An arginine at the end of a helix, ringed by the binder's loops, marked out the site on this target, a DUF982 domain-containing protein from Hyphomicrobiales. The binder was a nanobody, numbered here sequentially. All structures and outcomes were computed, not measured.

Target sequence: MAEDHFEVVTIETDQPGRLANITNTRQAAERLTEKWPAAHKGALYRKAVKACVDHLRGKKDAGAVRKAFIGAAREADIFVREGRHFG

Starting nanobody: QVQLQESGGGLVQAGGSLRLSCTYSGQIGDNTVFGWFRQAPGKERETVATINTDDGHTQYADAVKGRFTISRDNAKDTVYLEMNSLKPEDTAVYYCASFGLIEDGELSINWGQGTQVTVSS

Here is the predicted structure of the unmutated complex.
């Protein structure tokens, strides 16, 4: 299992001008739990939460977490980019 | 809500052994995962080991495989980390954590305050 890293996903935070770079399930889980926009916890948010728990339980891989997390971030309108550079 | 308290850290010589304990209280769901994490000075916190509450499945970081064992004693509400063949690079603050689903599909994450493990050469 180890710290399975995935290609970076960048999201907005609640602080203007600050972005967060997420590269693993622990970081994704912390964002989903601590500072996720409360009005934007919909179906894709719940899928991302479940994907994080499933990965921690050894039932899914890191790629599944990344995909679900991107979906949740887009649902919440905080998604910025995939990868480190705009193309 | 789950509350966690670590104990058992200390100073040990390389090649030695320690057992860390994490006593928990509160409601534990079937999907809860307990884990041990560690953070050395100047480094990011990293996963050491996890254990599932429902099926007992365990996972380990490559750096600790064969040396560390995570286990859970339900009668004592305690998760253990047995650490053998300790190396100076195992020196860190060790944290117990729980990850679980709660009502409405939200995630509950709970961290202990940490216990220091120092391995001298």
């Amino acid at each position: 299992m180890a710290e399975d890293h995935f290609e970076v996903v960048t999201i907005e935070t609640d602080q203007p001008g600050r972005l967060a770079n997420i590269t693993n399930t622990r970081q994704a889980a912390e964002r989903l739990t601590e500072k996720w926009p409360a009005a934007h916890k919909g179906a894709l948010y719940r899928k991302a939460v479940k994907a994080c728990v499933d990965h921690l339980r050894g039932k899914k891989d890191a790629g599944a977490v990344r995909k679900a997390f991107i979906g949740a971030a887009r649902e919440a309108d905080i998604f910025v980019r995939e990868g480190r550079h705009f193309g | 809500q789950v509350q966690l308290q670590e104990s058992g850290g200390g100073l040990v010589q390389a090649g030695g052994s320690l057992r860390l304990s994490c006593t928990y209280s509160g409601q534990i769901g079937d999907n809860t995962v307990f884990g041990w994490f560690r953070q050395a000075p100047g480094k990011e916190r990293e996963t050491v080991a996890t254990i599932n509450t429902d099926d007992g499945h365990t996972q380990y970081a490559d750096a600790v495989k064969g040396r560390f064992t995570i286990s859970r004693d339900n009668a004592k509400d305690t998760v253990y980390l047995e650490m053998n063949s300790l190396k100076p690079e195992d020196t860190a603050v060790y944290y117990c954590a729980s990850f679980g689903l709660i009502e409405d599909g939200e995630l509950s994450i709970n961290w202990g305050q940490g216990t220091q493990v120092t391995v001298s050469s």

That arginine, target Arg57, was met by the binder's Val33 in CDR1 and Asn52 and Asp54 in CDR2. Its neighbour Leu56 lay against binder Val33 and Phe99. In CDR3, Leu101 rested on target Val53, Leu107 on target Ala29, and Ile109 on target Ala29, Glu30 and Thr33, while framework Phe37 and Trp111 covered target Arg26. This design was the first incumbent, the best so far, which a mutant replaced only by improving on it.

The complex bearing Phe99Trp was predicted to be looser than the incumbent's. The larger CDR3 ring kept target Leu56 and reached Ala29, and binder Leu101 spread onto target Val49 and Lys50, but binder Ile109 left target Glu30. The indole may have disturbed neighbouring packing even as it added contact.

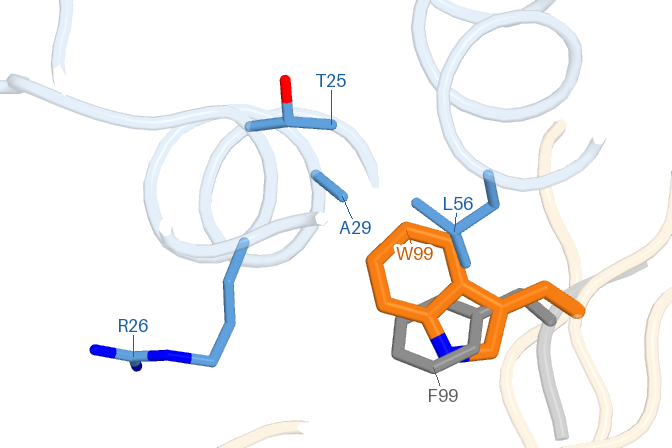
Phe99Trp is shown near target Arg26, Ala29 and Leu56, with the old side chain gray, the new one orange and target residues blue. In every panel, a dashed line is a polar contact in that particular model; the discussion ignores those that don't recur across predictions.

When Asn31Trp+Gly105Met+Leu107Thr was introduced, predicted binding declined sharply. The mutant could not be placed reliably on the target. Two residues at the fringe of the interface had gained bulk, and the leucine on target Ala29 had become smaller and more polar, but their effects were inseparable.

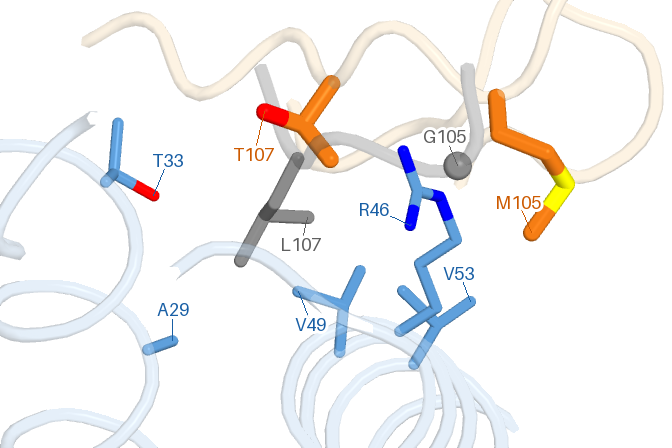
Leu107Thr and Gly105Met are laid onto the earlier pose, beside target Ala29, Arg46 and Val49.

Against the incumbent, Val33Thr was predicted to leave a far poorer binder. Valine had nestled against target Leu56 and Arg57, whereas threonine only grazed them. Since the two side chains have nearly the same shape, the likely cost was a hydroxyl where the target offered a nonpolar surface.

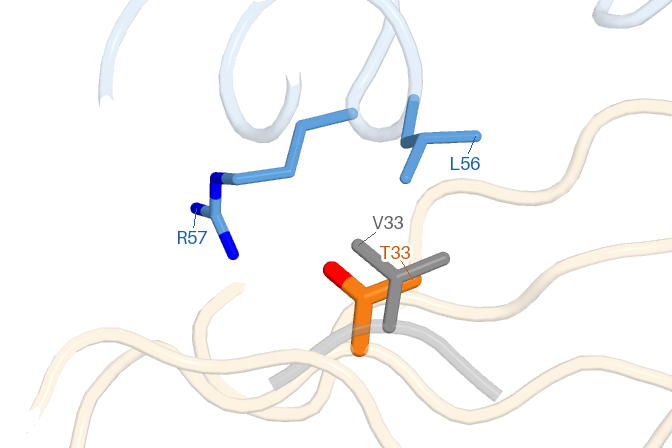
Val33Thr is shown with target Leu56 and Arg57.

Asp54Trp+Asp104Glu+Leu107Trp was computed to reduce affinity greatly. No dependable arrangement of the complex emerged. The original residues had supplied, respectively, a salt bridge to target Arg57, a main-chain hydrogen bond to Arg46 and packing on Ala29, and disturbing any of these could have mattered.

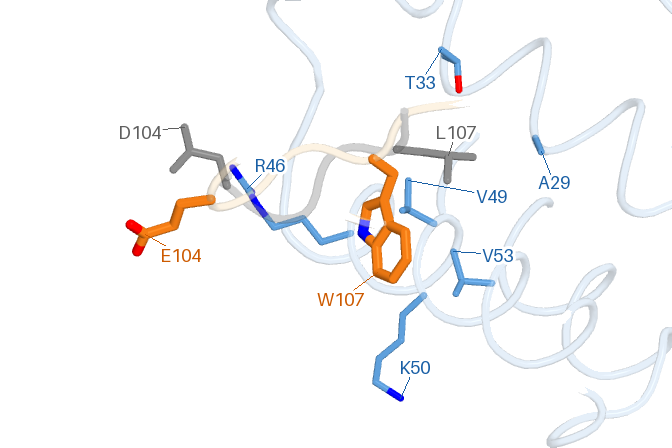
Leu107Trp and Asp104Glu are laid onto the earlier pose, near target Ala29, Arg46 and Lys50.

With Asp30Tyr+Gln59Leu, the modelled complex was about as tight as the incumbent's. Binder position 30 gave up a faint contact with target Arg57. In CDR2, Gln59 had touched target Met1 and hydrogen-bonded to the Leu56 backbone, whereas leucine lay on Gly58. That contact, and a new one between binder Arg45 and target Arg26, may have offset the losses.

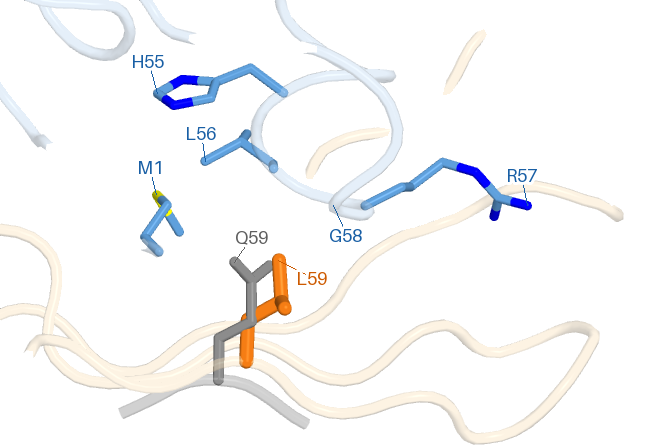
Gln59Leu is shown with target Met1, Leu56 and Gly58.

On introduction of Asn31Asp, predicted binding held steady. Either side chain merely brushed target Val53 and Arg57, so the added CDR1 charge found no close partner. Binder Glu44 gained a hydrogen bond to target Gln27, without evident benefit.

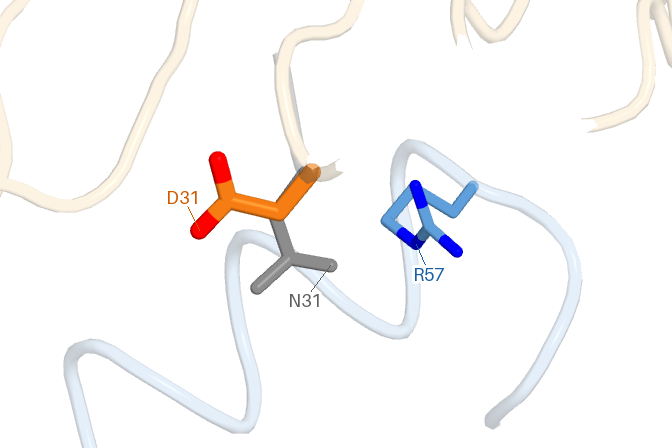
Asn31Asp is shown beside target Arg57.

Leu101Tyr+Gly105Ala+Leu107Tyr was expected to make a poorer binder than the incumbent. Position 101 lost its hold on target Val53, Ala105 made no lasting contact, and position 107 moved from target Ala29 to Val49, Lys50 and Val53. Polar links formed to target Arg26, Gln27 and Arg57 but broke at Lys41, Arg46 and Lys59, suggesting an unfavourable reseating of the loops.

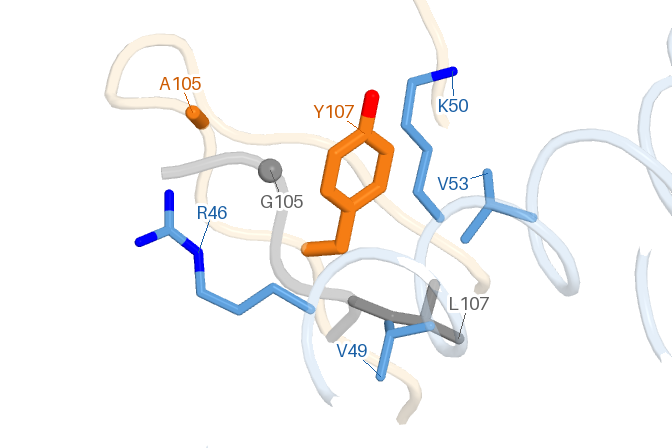
Leu107Tyr and Gly105Ala appear near target Arg46, Val49, Lys50 and Val53, with the old binder laid onto the new pose.

Leu107Tyr alone was a strongly affinity-reducing change in the prediction. The tyrosine settled on target Lys50 and Val53 instead of Ala29, and the nanobody shifted. Despite new polar contacts elsewhere, binder Asn52 parted from target Arg57 and binder Asp55 from target Lys59. The ring apparently could not occupy the leucine's place, with consequences reaching CDR2.

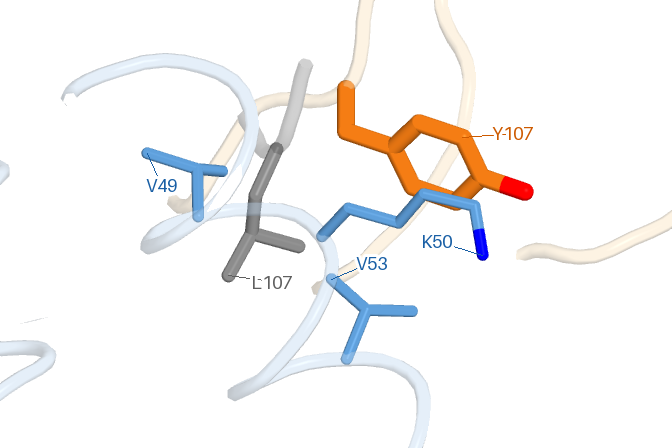
Leu107Tyr appears near target Val49, Lys50 and Val53, with the old binder laid onto the new pose.

The complex carrying Asn52Gln was modelled as looser than the incumbent's. Glutamine still hydrogen-bonded to target Arg57, but no longer to its backbone. Binder Asp55 lost its salt bridge to target Lys59, and binder Gln59 its bond to the target Leu56 backbone, as though the extra methylene had put CDR2 out of register.

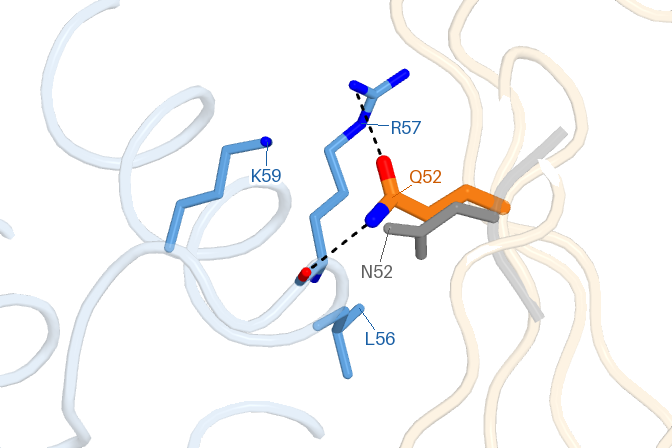
Asn52Gln is shown with target Leu56, Arg57 and Lys59.

When Thr50Val+Leu107Asp entered the incumbent, computed binding declined. Position 50 in CDR2 remained marginal, while Asp107 abandoned target Ala29 and only skimmed Val49 and Lys50. Links to target Lys41, Arg46 and Lys59 disappeared, although the framework gained contacts. Placing a charge at a nonpolar contact was a plausible cause, but it was not tested alone.

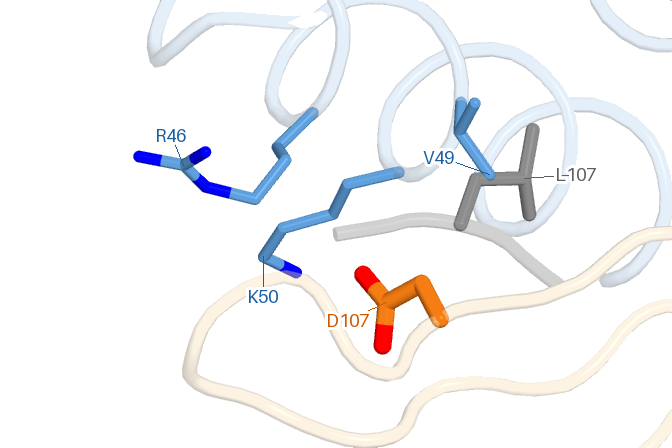
Leu107Asp appears near target Arg46, Val49 and Lys50, with the old binder laid onto the new pose.

Against the incumbent, Ile109Met was predicted to give a better binder. Methionine covered the same target residues, Ala29, Glu30 and Thr33, while binder Leu101 gained packing on target Val49 and Lys50. The flexible, unbranched chain may have let CDR3 settle more closely against the helices. This mutant became the incumbent.

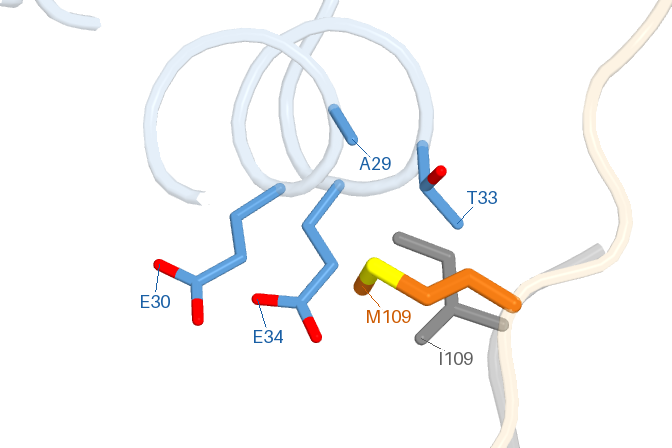
Ile109Met is shown with target Ala29, Glu30, Thr33 and Glu34.

Gly105Asp was computed to lower affinity. The CDR3 glycine had scarcely reached target Tyr45, Arg46 and Val49. Aspartate leaned on Arg46 without forming a salt bridge, and binder Thr47 gained contacts with target Glu3. These gains did not explain the decline, though the loop may have needed glycine's backbone freedom.

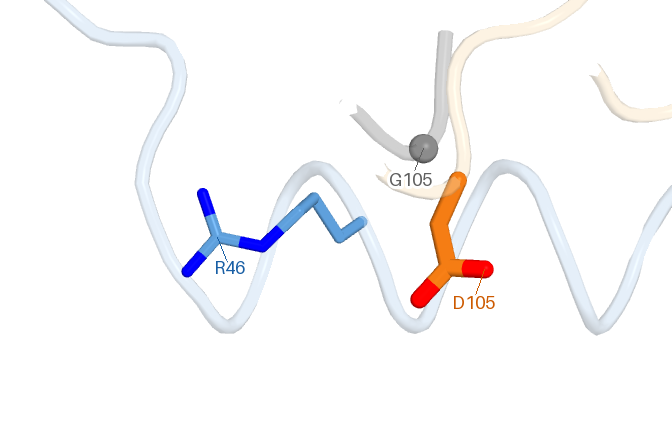
Gly105Asp is shown beside target Arg46.

The complex bearing Asn52Asp+Leu101Gln was predicted to be tighter than the incumbent's. Asp52 stayed against target Arg57, exchanging a hydrogen bond to its backbone for a salt bridge. Gln101 released target Val53, kept Val49 and Lys50, and hydrogen-bonded to the Arg46 backbone. Binder Asn31 also engaged target Arg57, and binder Gln59 bonded to the backbone of target His55. Both mutations plausibly improved polar complementarity, and the pair joined Met109 in the new incumbent.

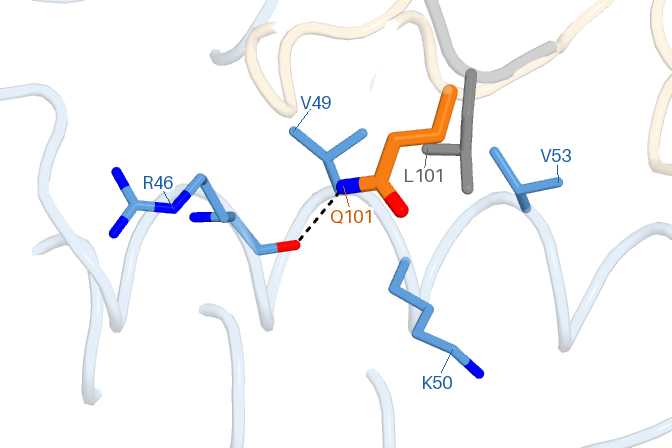
Leu101Gln is shown with target Arg46, Val49, Lys50 and Val53.

When Asn31Leu+Gly100Phe+Ser108Asn was introduced, predicted binding improved. Leu31 lay against target Arg57 without the asparagine's hydrogen bond. In CDR3, Phe100 only grazed target Val53, as glycine had, and position 108 still had no persistent partner. The contacts did not account for the gain, and all three mutations were carried forward.

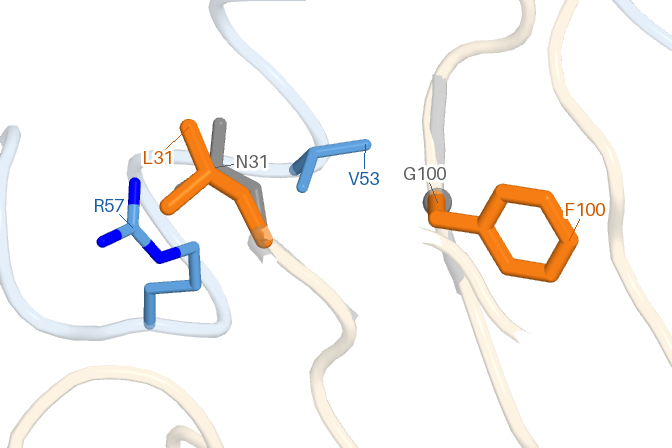
Asn31Leu and Gly100Phe are shown with target Val53 and Arg57.

Relative to this incumbent, Asp52Glu+Gln59Ile was expected to leave a poorer binder. Asp52 had by now bridged both target Arg57 and Lys59, but the longer glutamate paired only with Arg57. Isoleucine preserved the packing on target Met1 and Gly58, yet could not replace glutamine's hydrogen bonds to the backbone of His55 and Leu56. Either loss could have been responsible.

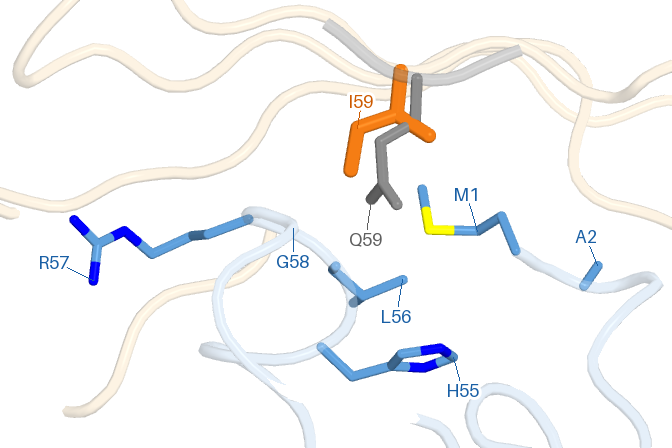
Gln59Ile is shown with target Met1, His55, Leu56 and Gly58.

Leu107Ile brought a large reduction in computed affinity. Leucine had rested on target Ala29 and Val49, while its isomer touched Thr33, Val49 and Val53 and missed Ala29. With size and nonpolar character conserved, the result pointed to shape, since branching nearer the backbone probably steered the side chain away from Ala29.

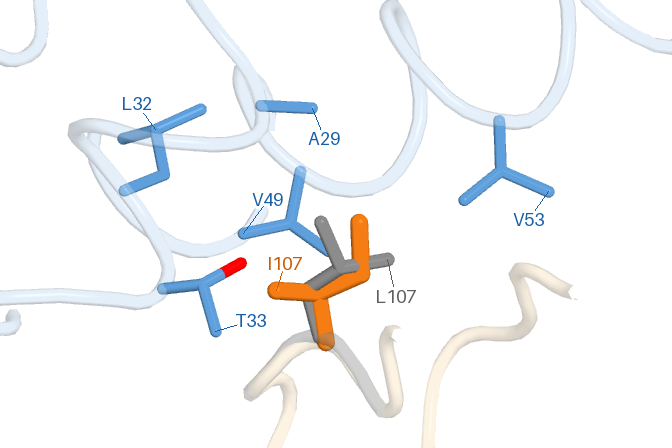
Leu107Ile is shown with target Ala29, Thr33, Val49 and Val53.

With Thr50Glu, the modelled complex was looser than the incumbent's. Threonine had hydrogen-bonded to the backbone of target Leu56, whereas glutamate reached to Met1 and the Ala2 backbone. Binder Arg45 also lost target Arg26, and binder Gln59 its bond to target His55. Contact with the target's amino terminus seemed a poor exchange for these holds on its helices.

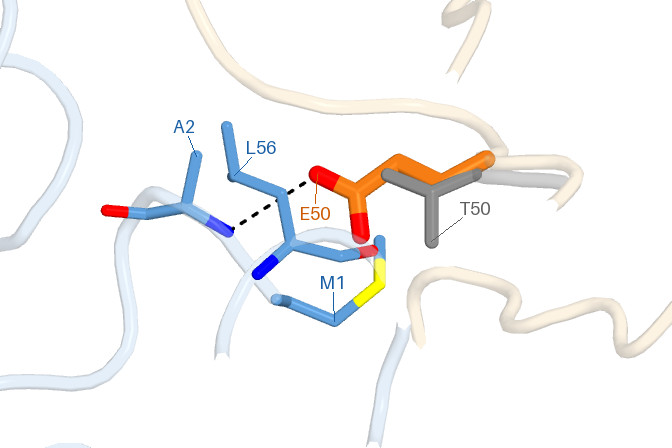
Thr50Glu is shown with target Met1, Ala2 and Leu56.

On introduction of Asp52Tyr+Gly105Ala+Leu107Arg, predicted binding fell steeply. No trustworthy binding mode was found. The mutant lacked the carboxylate that had paired with target Arg57 and Lys59, and carried a long cation where leucine had met target Ala29 and Val49, but no single cause could be assigned.

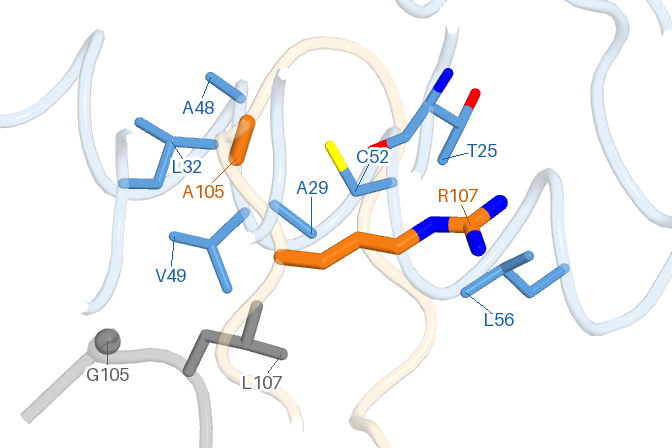
Leu107Arg and Gly105Ala are laid onto the earlier pose, near target Ala29, Leu32 and Val49.

Against the incumbent, Thr50Asp+Phe99Leu was predicted to give a far poorer binder. Its position on the target was left uncertain. Both original residues had engaged target Leu56, threonine by a hydrogen bond to the backbone and phenylalanine by packing, so together the mutations may have undone that anchorage.

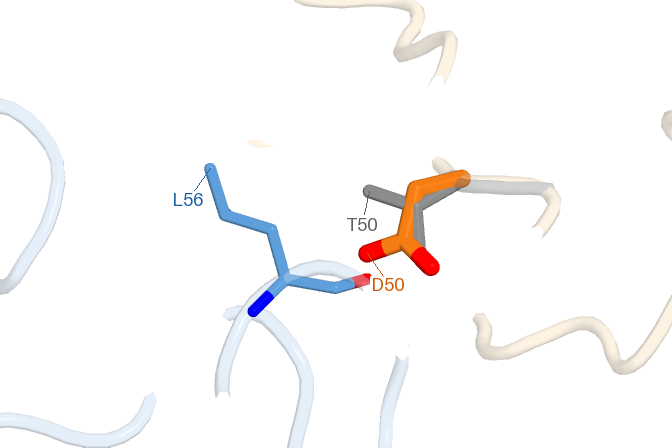
Thr50Asp is laid onto the earlier pose, beside target Leu56.

The best design overall carried Asn31Leu+Asn52Asp+Gly100Phe+Leu101Gln+Ser108Asn+Ile109Met. It was predicted to bind far better than the starting nanobody, through a confidently modelled interface.

Final nanobody: QVQLQESGGGLVQAGGSLRLSCTYSGQIGDLTVFGWFRQAPGKERETVATIDTDDGHTQYADAVKGRFTISRDNAKDTVYLEMNSLKPEDTAVYYCASFFQIEDGELNMNWGQGTQVTVSS

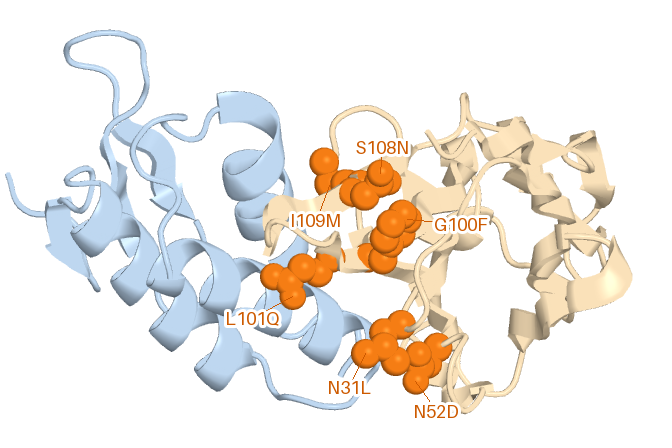
The whole final complex is shown with the target pale blue, the binder pale orange and the side chains that differ from the start as orange spheres.

The predictions favoured a binder that met the helix end around target Arg57 with both charge and close packing. Aspartates at binder positions 52, 54 and 55 paired with target Arg57 and Lys59. Nonpolar Val33 and Phe99 covered target Leu56, while binder Thr50 and Gln59 hydrogen-bonded to the target's backbone there. In CDR3 the preference was for leucine at 107 against target Ala29, methionine at 109 and glycine at 105. Binder Glu106 paired with target Lys41, and framework Phe37, Glu44, Arg45 and Trp111 surrounded target Arg26. The binder's Asp52 and Gln101 were favoured as a pair, and Leu31, Phe100 and Asn108 only as a group.

The changes to avoid, by the same predictions, were a hydroxyl at binder position 33, a larger ring at 99, an acid at 50 or 105, and longer side chains at 52. Above all, they favoured leaving Leu107 in place, since every mutant that replaced it fared worse, even the one that merely moved a methyl group.